Substitutions in a helical minibinder against a bacterial 2TM effector domain

The target is the SMODS and SLOG-associating 2TM effector domain-containing protein from Gammaproteobacteria.

Target sequence: MYQTRYWNLLKELKAQVAYLHGYAARDELYDKAVNIFLGLTSSVSIAGWAIWTEYQLVWACIIAASQVVTAIKPFFPFNQRLKVVSELNNHIQSIFLETERGWFKVSEGQLSEEEIHNETVKLKDRVLSAERATLNGVILPRKLDLKKSSEASADEYFTINYLS

Starting binder: RRIIKKIIIEKKQMIKQTIQEIIILTQFVQLLKALRTQLQKELKKTKSKKKKKKLTKAIKTVTKIITTLQINIKIDKEEVIELIKEIIKL

All structures and binding outcomes described here were predicted by computer, and none was measured.

The first mutant carried Gln13Lys and Lys45Arg, which the model said likely had no effect on binding. In the binder's first helix, Lys13 touched the target's Ile139 as the glutamine had. Arg45 traded a salt bridge with the target's Glu54 for contact with Trp52. The starting design remained the running best.

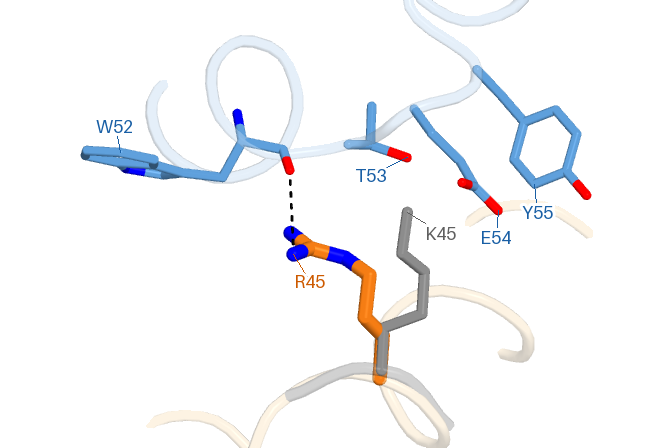
Lys45Arg near the target's Trp52, Glu54 and Tyr55, with the old side chain gray, the new one orange and target residues blue. The close-ups each come from a single predicted structure, whose polar contacts are dashed; only those that persist from model to model count as bonds in the text.

With Glu10Tyr, Ala34Gln and Lys41Arg, the target was predicted to be held about equally tightly. Each new side chain kept its predecessor's target partner: Tyr10 met Ile139, Gln34 grazed Ile62, and Arg41 lay against Tyr55. None was carried forward.

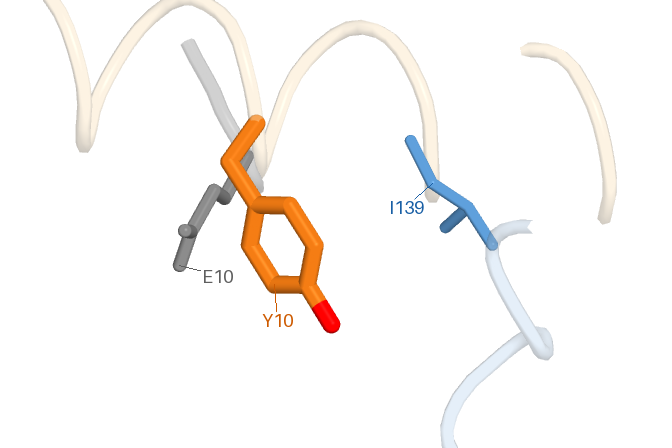
Glu10Tyr beside the target's Ile139.

The mutant with Phe28Leu, Leu32Tyr and Glu42Asn was predicted to bind more tightly and became the running best. Midway along the first helix, the smaller Leu28 kept the target's Ala33 and Phe37 but let go of Val34. Leu32 had touched only Phe37, whereas Tyr32 lay against both Ala33 and Phe37 and hydrogen-bonded to their backbone. Asn42 gave up a hydrogen bond to the target's Trp59 and met Trp49. The helix may have fitted this largely nonpolar surface better, but the credit could not be divided.

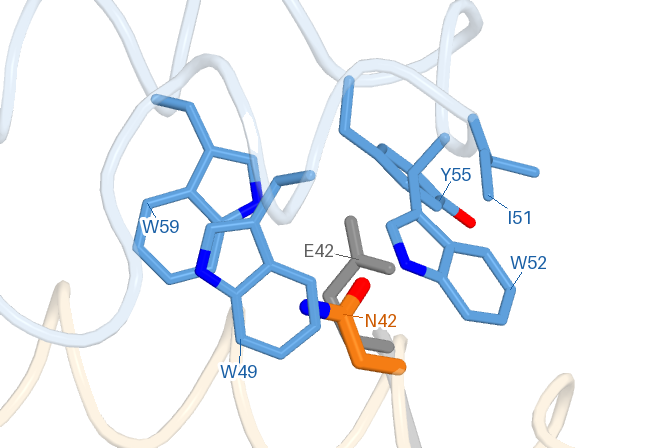
Glu42Asn among the target's Trp49, Trp52, Tyr55 and Trp59.

In terms of predicted binding, Ile9Lys and Asn42Glu left the binder on par with the running best. Position 9 had no lasting target contact either way. The restored Glu42 hydrogen-bonded to the target's Trp52 in place of touching Trp49, suggesting that asparagine had not been essential to the earlier gain. Neither substitution was kept.

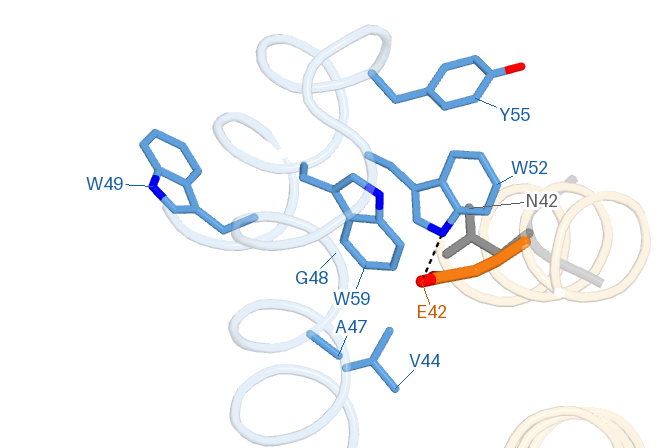
Asn42Glu near the target's Trp49, Trp52 and Trp59.

Thr18Phe and Ile75Arg, according to the model, likely diminished binding greatly, and were dropped. Thr18 had skimmed the target's Pro141, and Ile75, in the second helix, had rested against Asp145. The mutant could not be placed reliably on the target, so no new contacts were available to explain the loss.

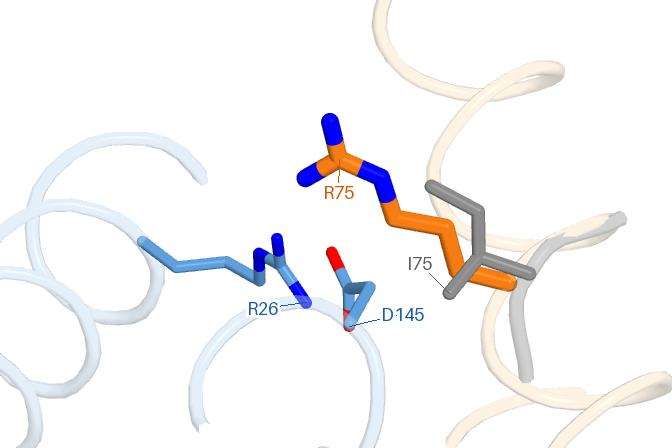
Ile75Arg, superimposed on the earlier design's pose, with the target's Arg26 and Asp145.

Had Met14Tyr, Tyr32Ile and Lys41Met been adopted, the expected hold on the target would have been about as tight. Tyr14 spread along the target's loop from Ile139 to Arg142, where methionine had touched Ile139 and Pro141. Ile32 kept Phe37 without the backbone hydrogen bonds, and Met41 kept the target's Tyr55. Gains and losses may have cancelled, and the running best stood.

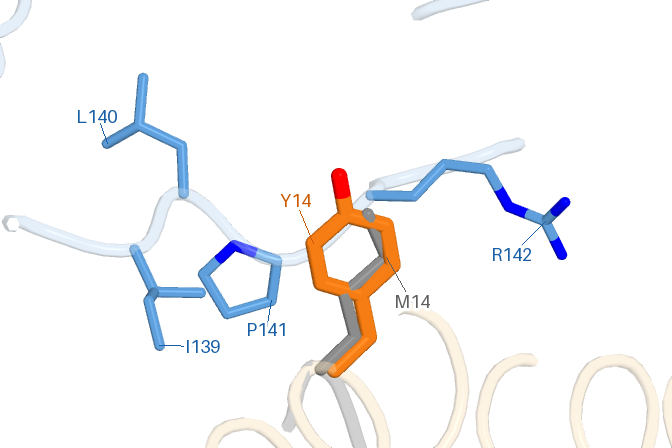
Met14Tyr along the target's Ile139, Leu140, Pro141 and Arg142.

The mutant with Leu25Arg and Glu86Phe was predicted to bind far less tightly than the running best, with no dependable docking position. Leu25 had nestled against the target's Tyr30 and Phe78, and Glu86 had formed a salt bridge with its Arg142. Putting charge into an aromatic patch and removing an ion pair could each have been costly. Both substitutions were discarded.

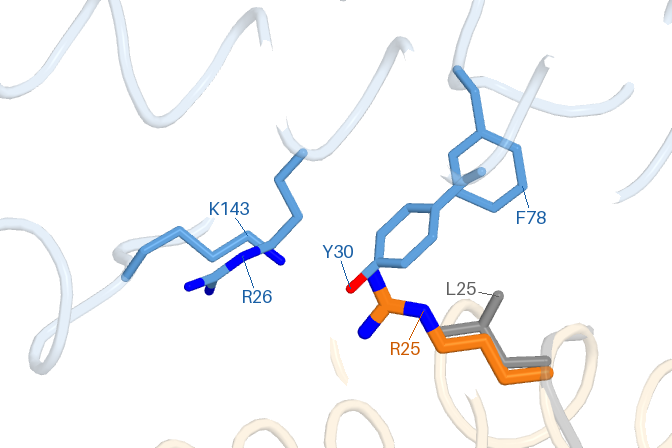
Leu25Arg, overlaid on the earlier design's pose, near the target's Tyr30 and Phe78.

Leu25Asn, Tyr32Val and Glu79Tyr presumably made the binder far inferior in predicted binding, and were also discarded. No trustworthy complex emerged. Asparagine was a polar replacement at the aromatic patch, and valine could not supply Tyr32's hydrogen bonds. Tyr79 lacked the charge of Glu79, which had paired with the target's Arg142 and hydrogen-bonded to the Leu144 backbone. Any of these could have contributed.

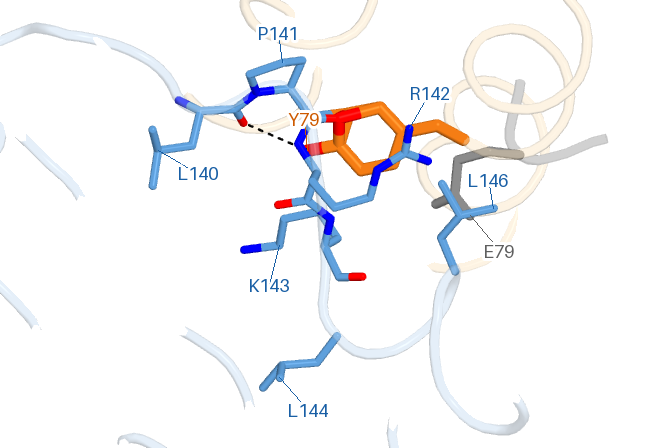
Glu79Tyr by the target's Arg142, Lys143 and Leu144.

From what the model said, Lys51Ile and Ile75Ala likely enhanced binding, and this mutant became the running best. Lys51, early in the second helix, had made no sustained contact, while Ile51 settled against the target's Trp49. Ala75 only brushed the target's Asp145, which isoleucine had pressed against. A new nonpolar contact and less hydrophobic bulk beside a charge were both plausible benefits.

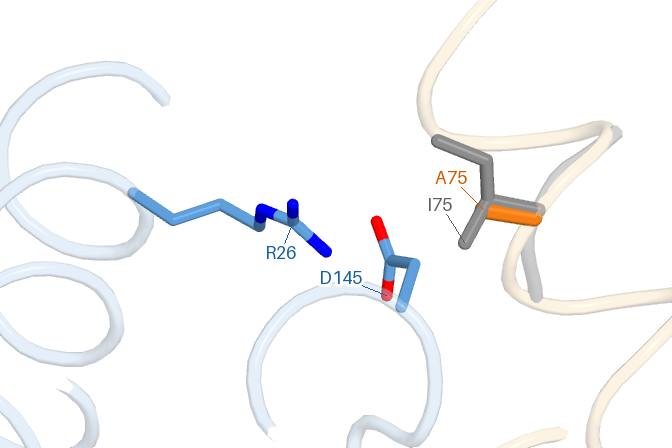
Ile75Ala near the target's Arg26 and Asp145.

With Lys11Arg and Glu21Met, the target was expected to be held more weakly, so neither was adopted. Arg11, like the lysine, sat near the target's positive Arg142. Met21 touched the target's Tyr30, Pro77 and Phe78 and ended a repulsion with Asp27, but forfeited the glutamate's salt bridges to Arg81 and Lys143. Those ion pairs were probably worth more than the added packing.

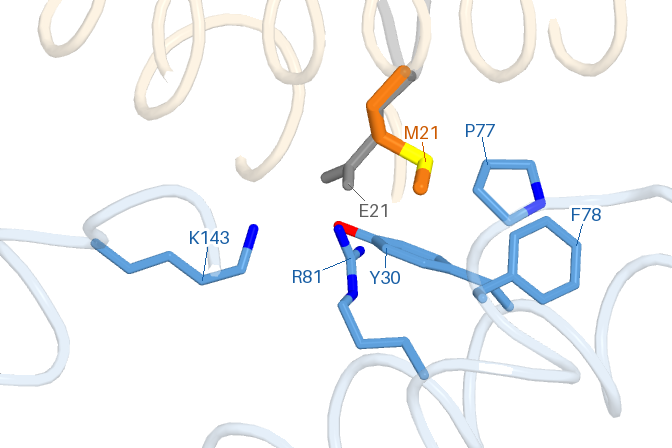
Glu21Met among the target's Tyr30, Pro77, Phe78, Arg81 and Lys143.

The variant bearing Tyr32Phe and Leu35Pro was computed to bind less tightly than the running best and was set aside. Phe32 stayed against the target's Ala33 and Phe37 and added Ile36, but lost the hydrogen bonds. Leu35 had reached the target's Phe37, Leu40, Thr41 and Trp59, whereas Pro35 touched only Ile62. Proline also tends to disrupt helices, making it the likelier cause.

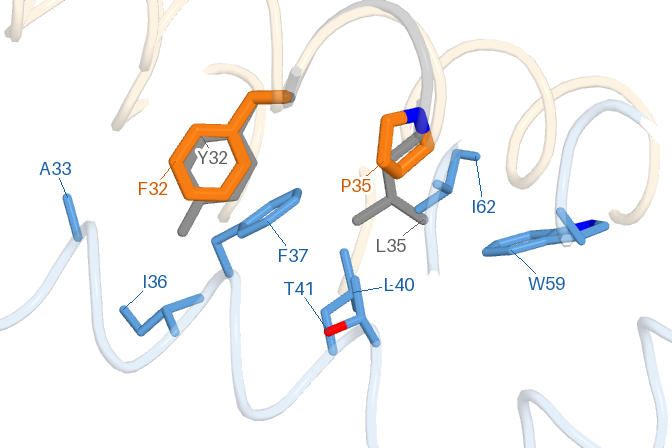
Leu35Pro and Tyr32Phe facing the target's Ala33, Phe37, Leu40, Trp59 and Ile62.

For modelled binding, Tyr32Arg, Asn42Thr and Ile65Lys left the binder far below the running best, and none was kept. Arg32 scarcely reached the target's Ala33, Thr42 lost already faint contacts, and Lys65 abandoned the target's Ile36. The binder shifted, pulling its Leu35 off the target's Phe37 and Leu40. This nonpolar face probably could not accommodate the new charges.

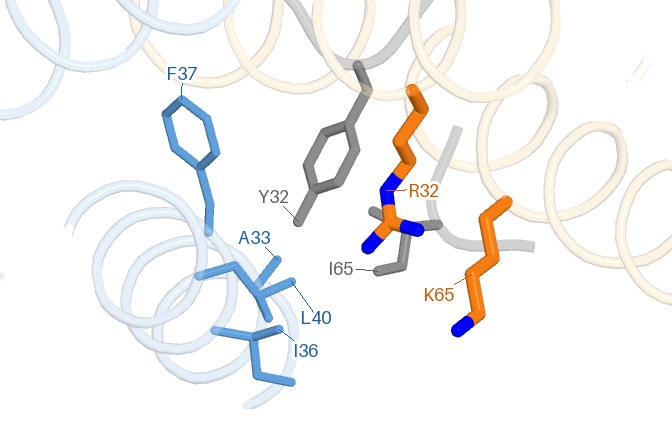
Tyr32Arg and Ile65Lys near the target's Ala33, Ile36, Phe37 and Leu40.

The model indicated that Glu21Tyr, Tyr32Leu and Glu79Trp likely weakened binding sharply, leaving no credible bound arrangement. Leucine removed the hydrogen-bonding hydroxyl at position 32. The aromatic residues replaced glutamates that had paired with the target's Arg81, Lys143 and Arg142, a likely source of the damage. The running best was retained.

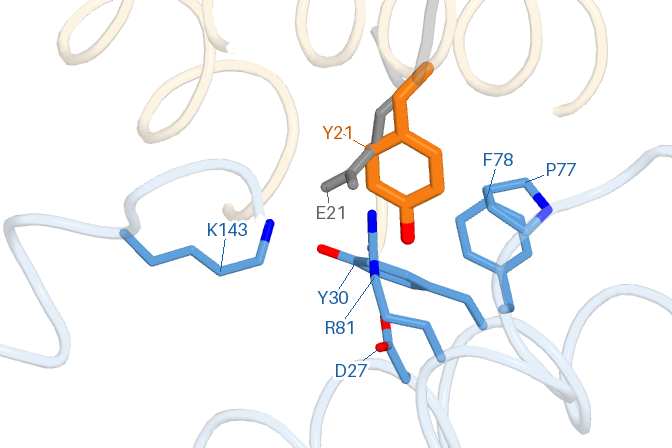
Glu21Tyr, laid over the earlier design's pose, near the target's Phe78, Arg81 and Lys143.

Had Leu35Val, Leu69Ala and Glu86Tyr been taken up, the predicted hold would have been much weaker. Val35 lost the leucine's contacts around the target's Phe37 and Trp59, Ala69 kept only a glancing touch on its Tyr30, and Tyr86 lost the salt bridge to Arg142. The binder moved on the target, perhaps because widely spaced anchors weakened together. The mutant was dropped.

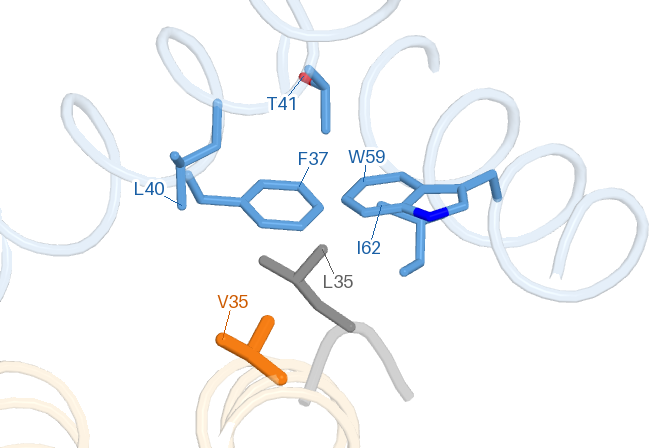
Leu35Val near the target's Phe37, Leu40, Thr41 and Trp59.

The mutant with Leu39Phe and Glu79Asp was predicted to bind about as tightly as the running best, which stayed in place. Phe39 kept the target's Trp59 and exchanged Ile46 for Trp49. The shorter Asp79 lost the Arg142 salt bridge and came near the target's negative Asp145, yet preserved the hydrogen bond to the Leu144 backbone. That salt bridge therefore seemed dispensable here.

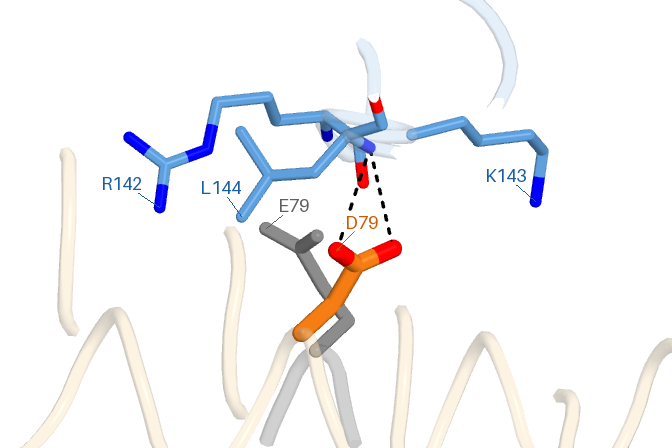
Glu79Asp beside the target's Arg142, Lys143 and Leu144.

Tyr32Leu and Ala75Lys presumably left the binder level with the running best in predicted binding, and were not carried forward. Leu32 retained only the target's Phe37. Lys75 formed a salt bridge with the target's Asp145 but also approached its positive Arg26. Since both leucine at 32 and a positive charge at 75 were tolerated, neither feature alone readily explained the earlier losses.

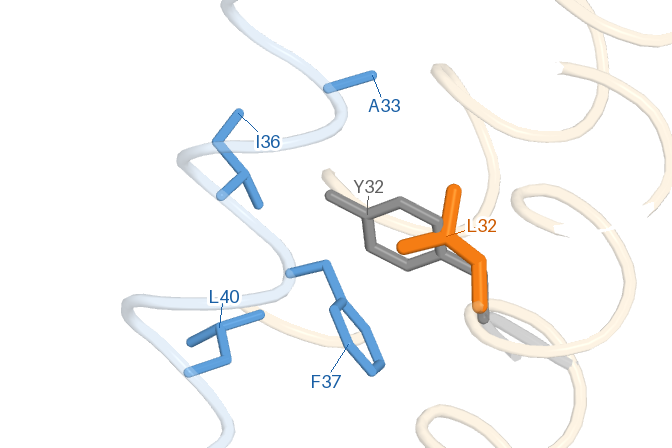
Tyr32Leu near the target's Ala33, Ile36, Phe37 and Leu40.

By the model's account, Tyr32Leu, Leu35Thr and Gln38Ile likely had no effect on binding. Leu32 again touched just the target's Phe37, and Thr35 kept only Leu40. Ile38 retained the glutamine's contacts with the target's Val58 and Trp59, left Ile62, and added Trp52 and Tyr55. This aromatic packing may have offset the smaller residue at 35. The running best was unchanged.

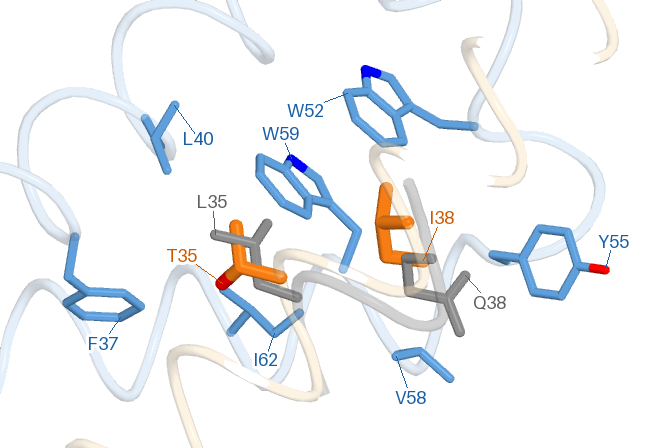
Gln38Ile and Leu35Thr among the target's Leu40, Trp52, Tyr55, Val58 and Trp59.

With Met14Tyr, Tyr32Met and Lys54Tyr, the target was again expected to be held about equally tightly. Tyr14 covered the target's Ile139 to Arg142, though the binder's Gln17 lost its hydrogen bond to the Ile139 backbone. Met32 kept Ala33 and Phe37 without hydrogen bonding. Tyr54 hydrogen-bonded to the target's Ser43, where lysine had only grazed Ser45. None of these was kept.

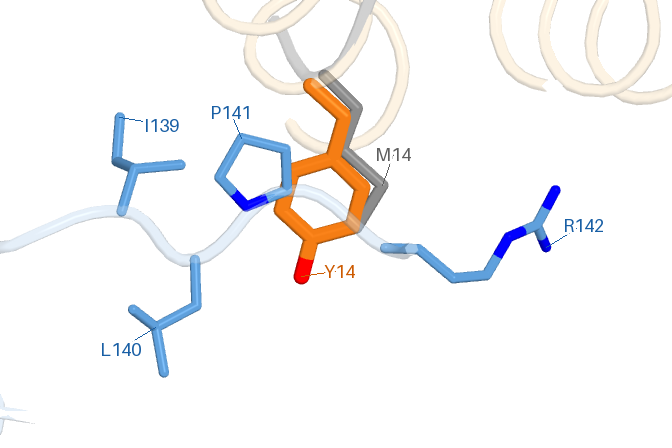
Met14Tyr against the target's loop from Ile139 to Arg142.

The best design overall carried Phe28Leu, Leu32Tyr, Glu42Asn, Lys51Ile and Ile75Ala. Its interface was modelled with confidence, and it was predicted to bind better than the starting design.

Final binder: RRIIKKIIIEKKQMIKQTIQEIIILTQLVQLYKALRTQLQKNLKKTKSKKIKKKLTKAIKTVTKIITTLQINIKADKEEVIELIKEIIKL

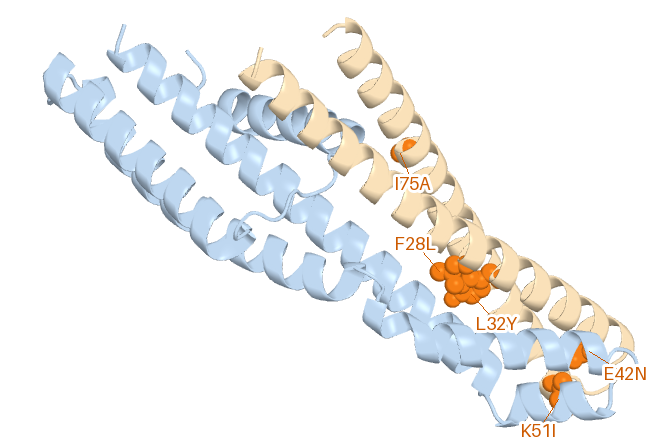
The whole final complex, with the target pale blue, the binder pale orange and side chains that differ from the start as orange spheres.

The predictions favored a nonpolar center: binder Leu25 and Leu69 against the target's Tyr30, Leu28 and Leu35 around Phe37, and Ile65 against Ile36, extended by Ile51 against Trp49. Tyrosine at binder position 32 added backbone hydrogen bonds, although leucine, isoleucine and methionine were tolerated there in combination with other changes. Beside this center, they favored acidic binder residues at 21, 79 and 86, facing the target's Arg81 and its loop from Arg142 to Leu144.

Because substitutions always came in groups, the cautions are inferences. The predictions disfavored mutants with charged or polar residues at binder position 25, positive charges at 32 and 65, proline at 35, or nonpolar or aromatic replacements for those glutamates. Shrinking Leu35 was tolerated only in a mutant that gained packing nearby.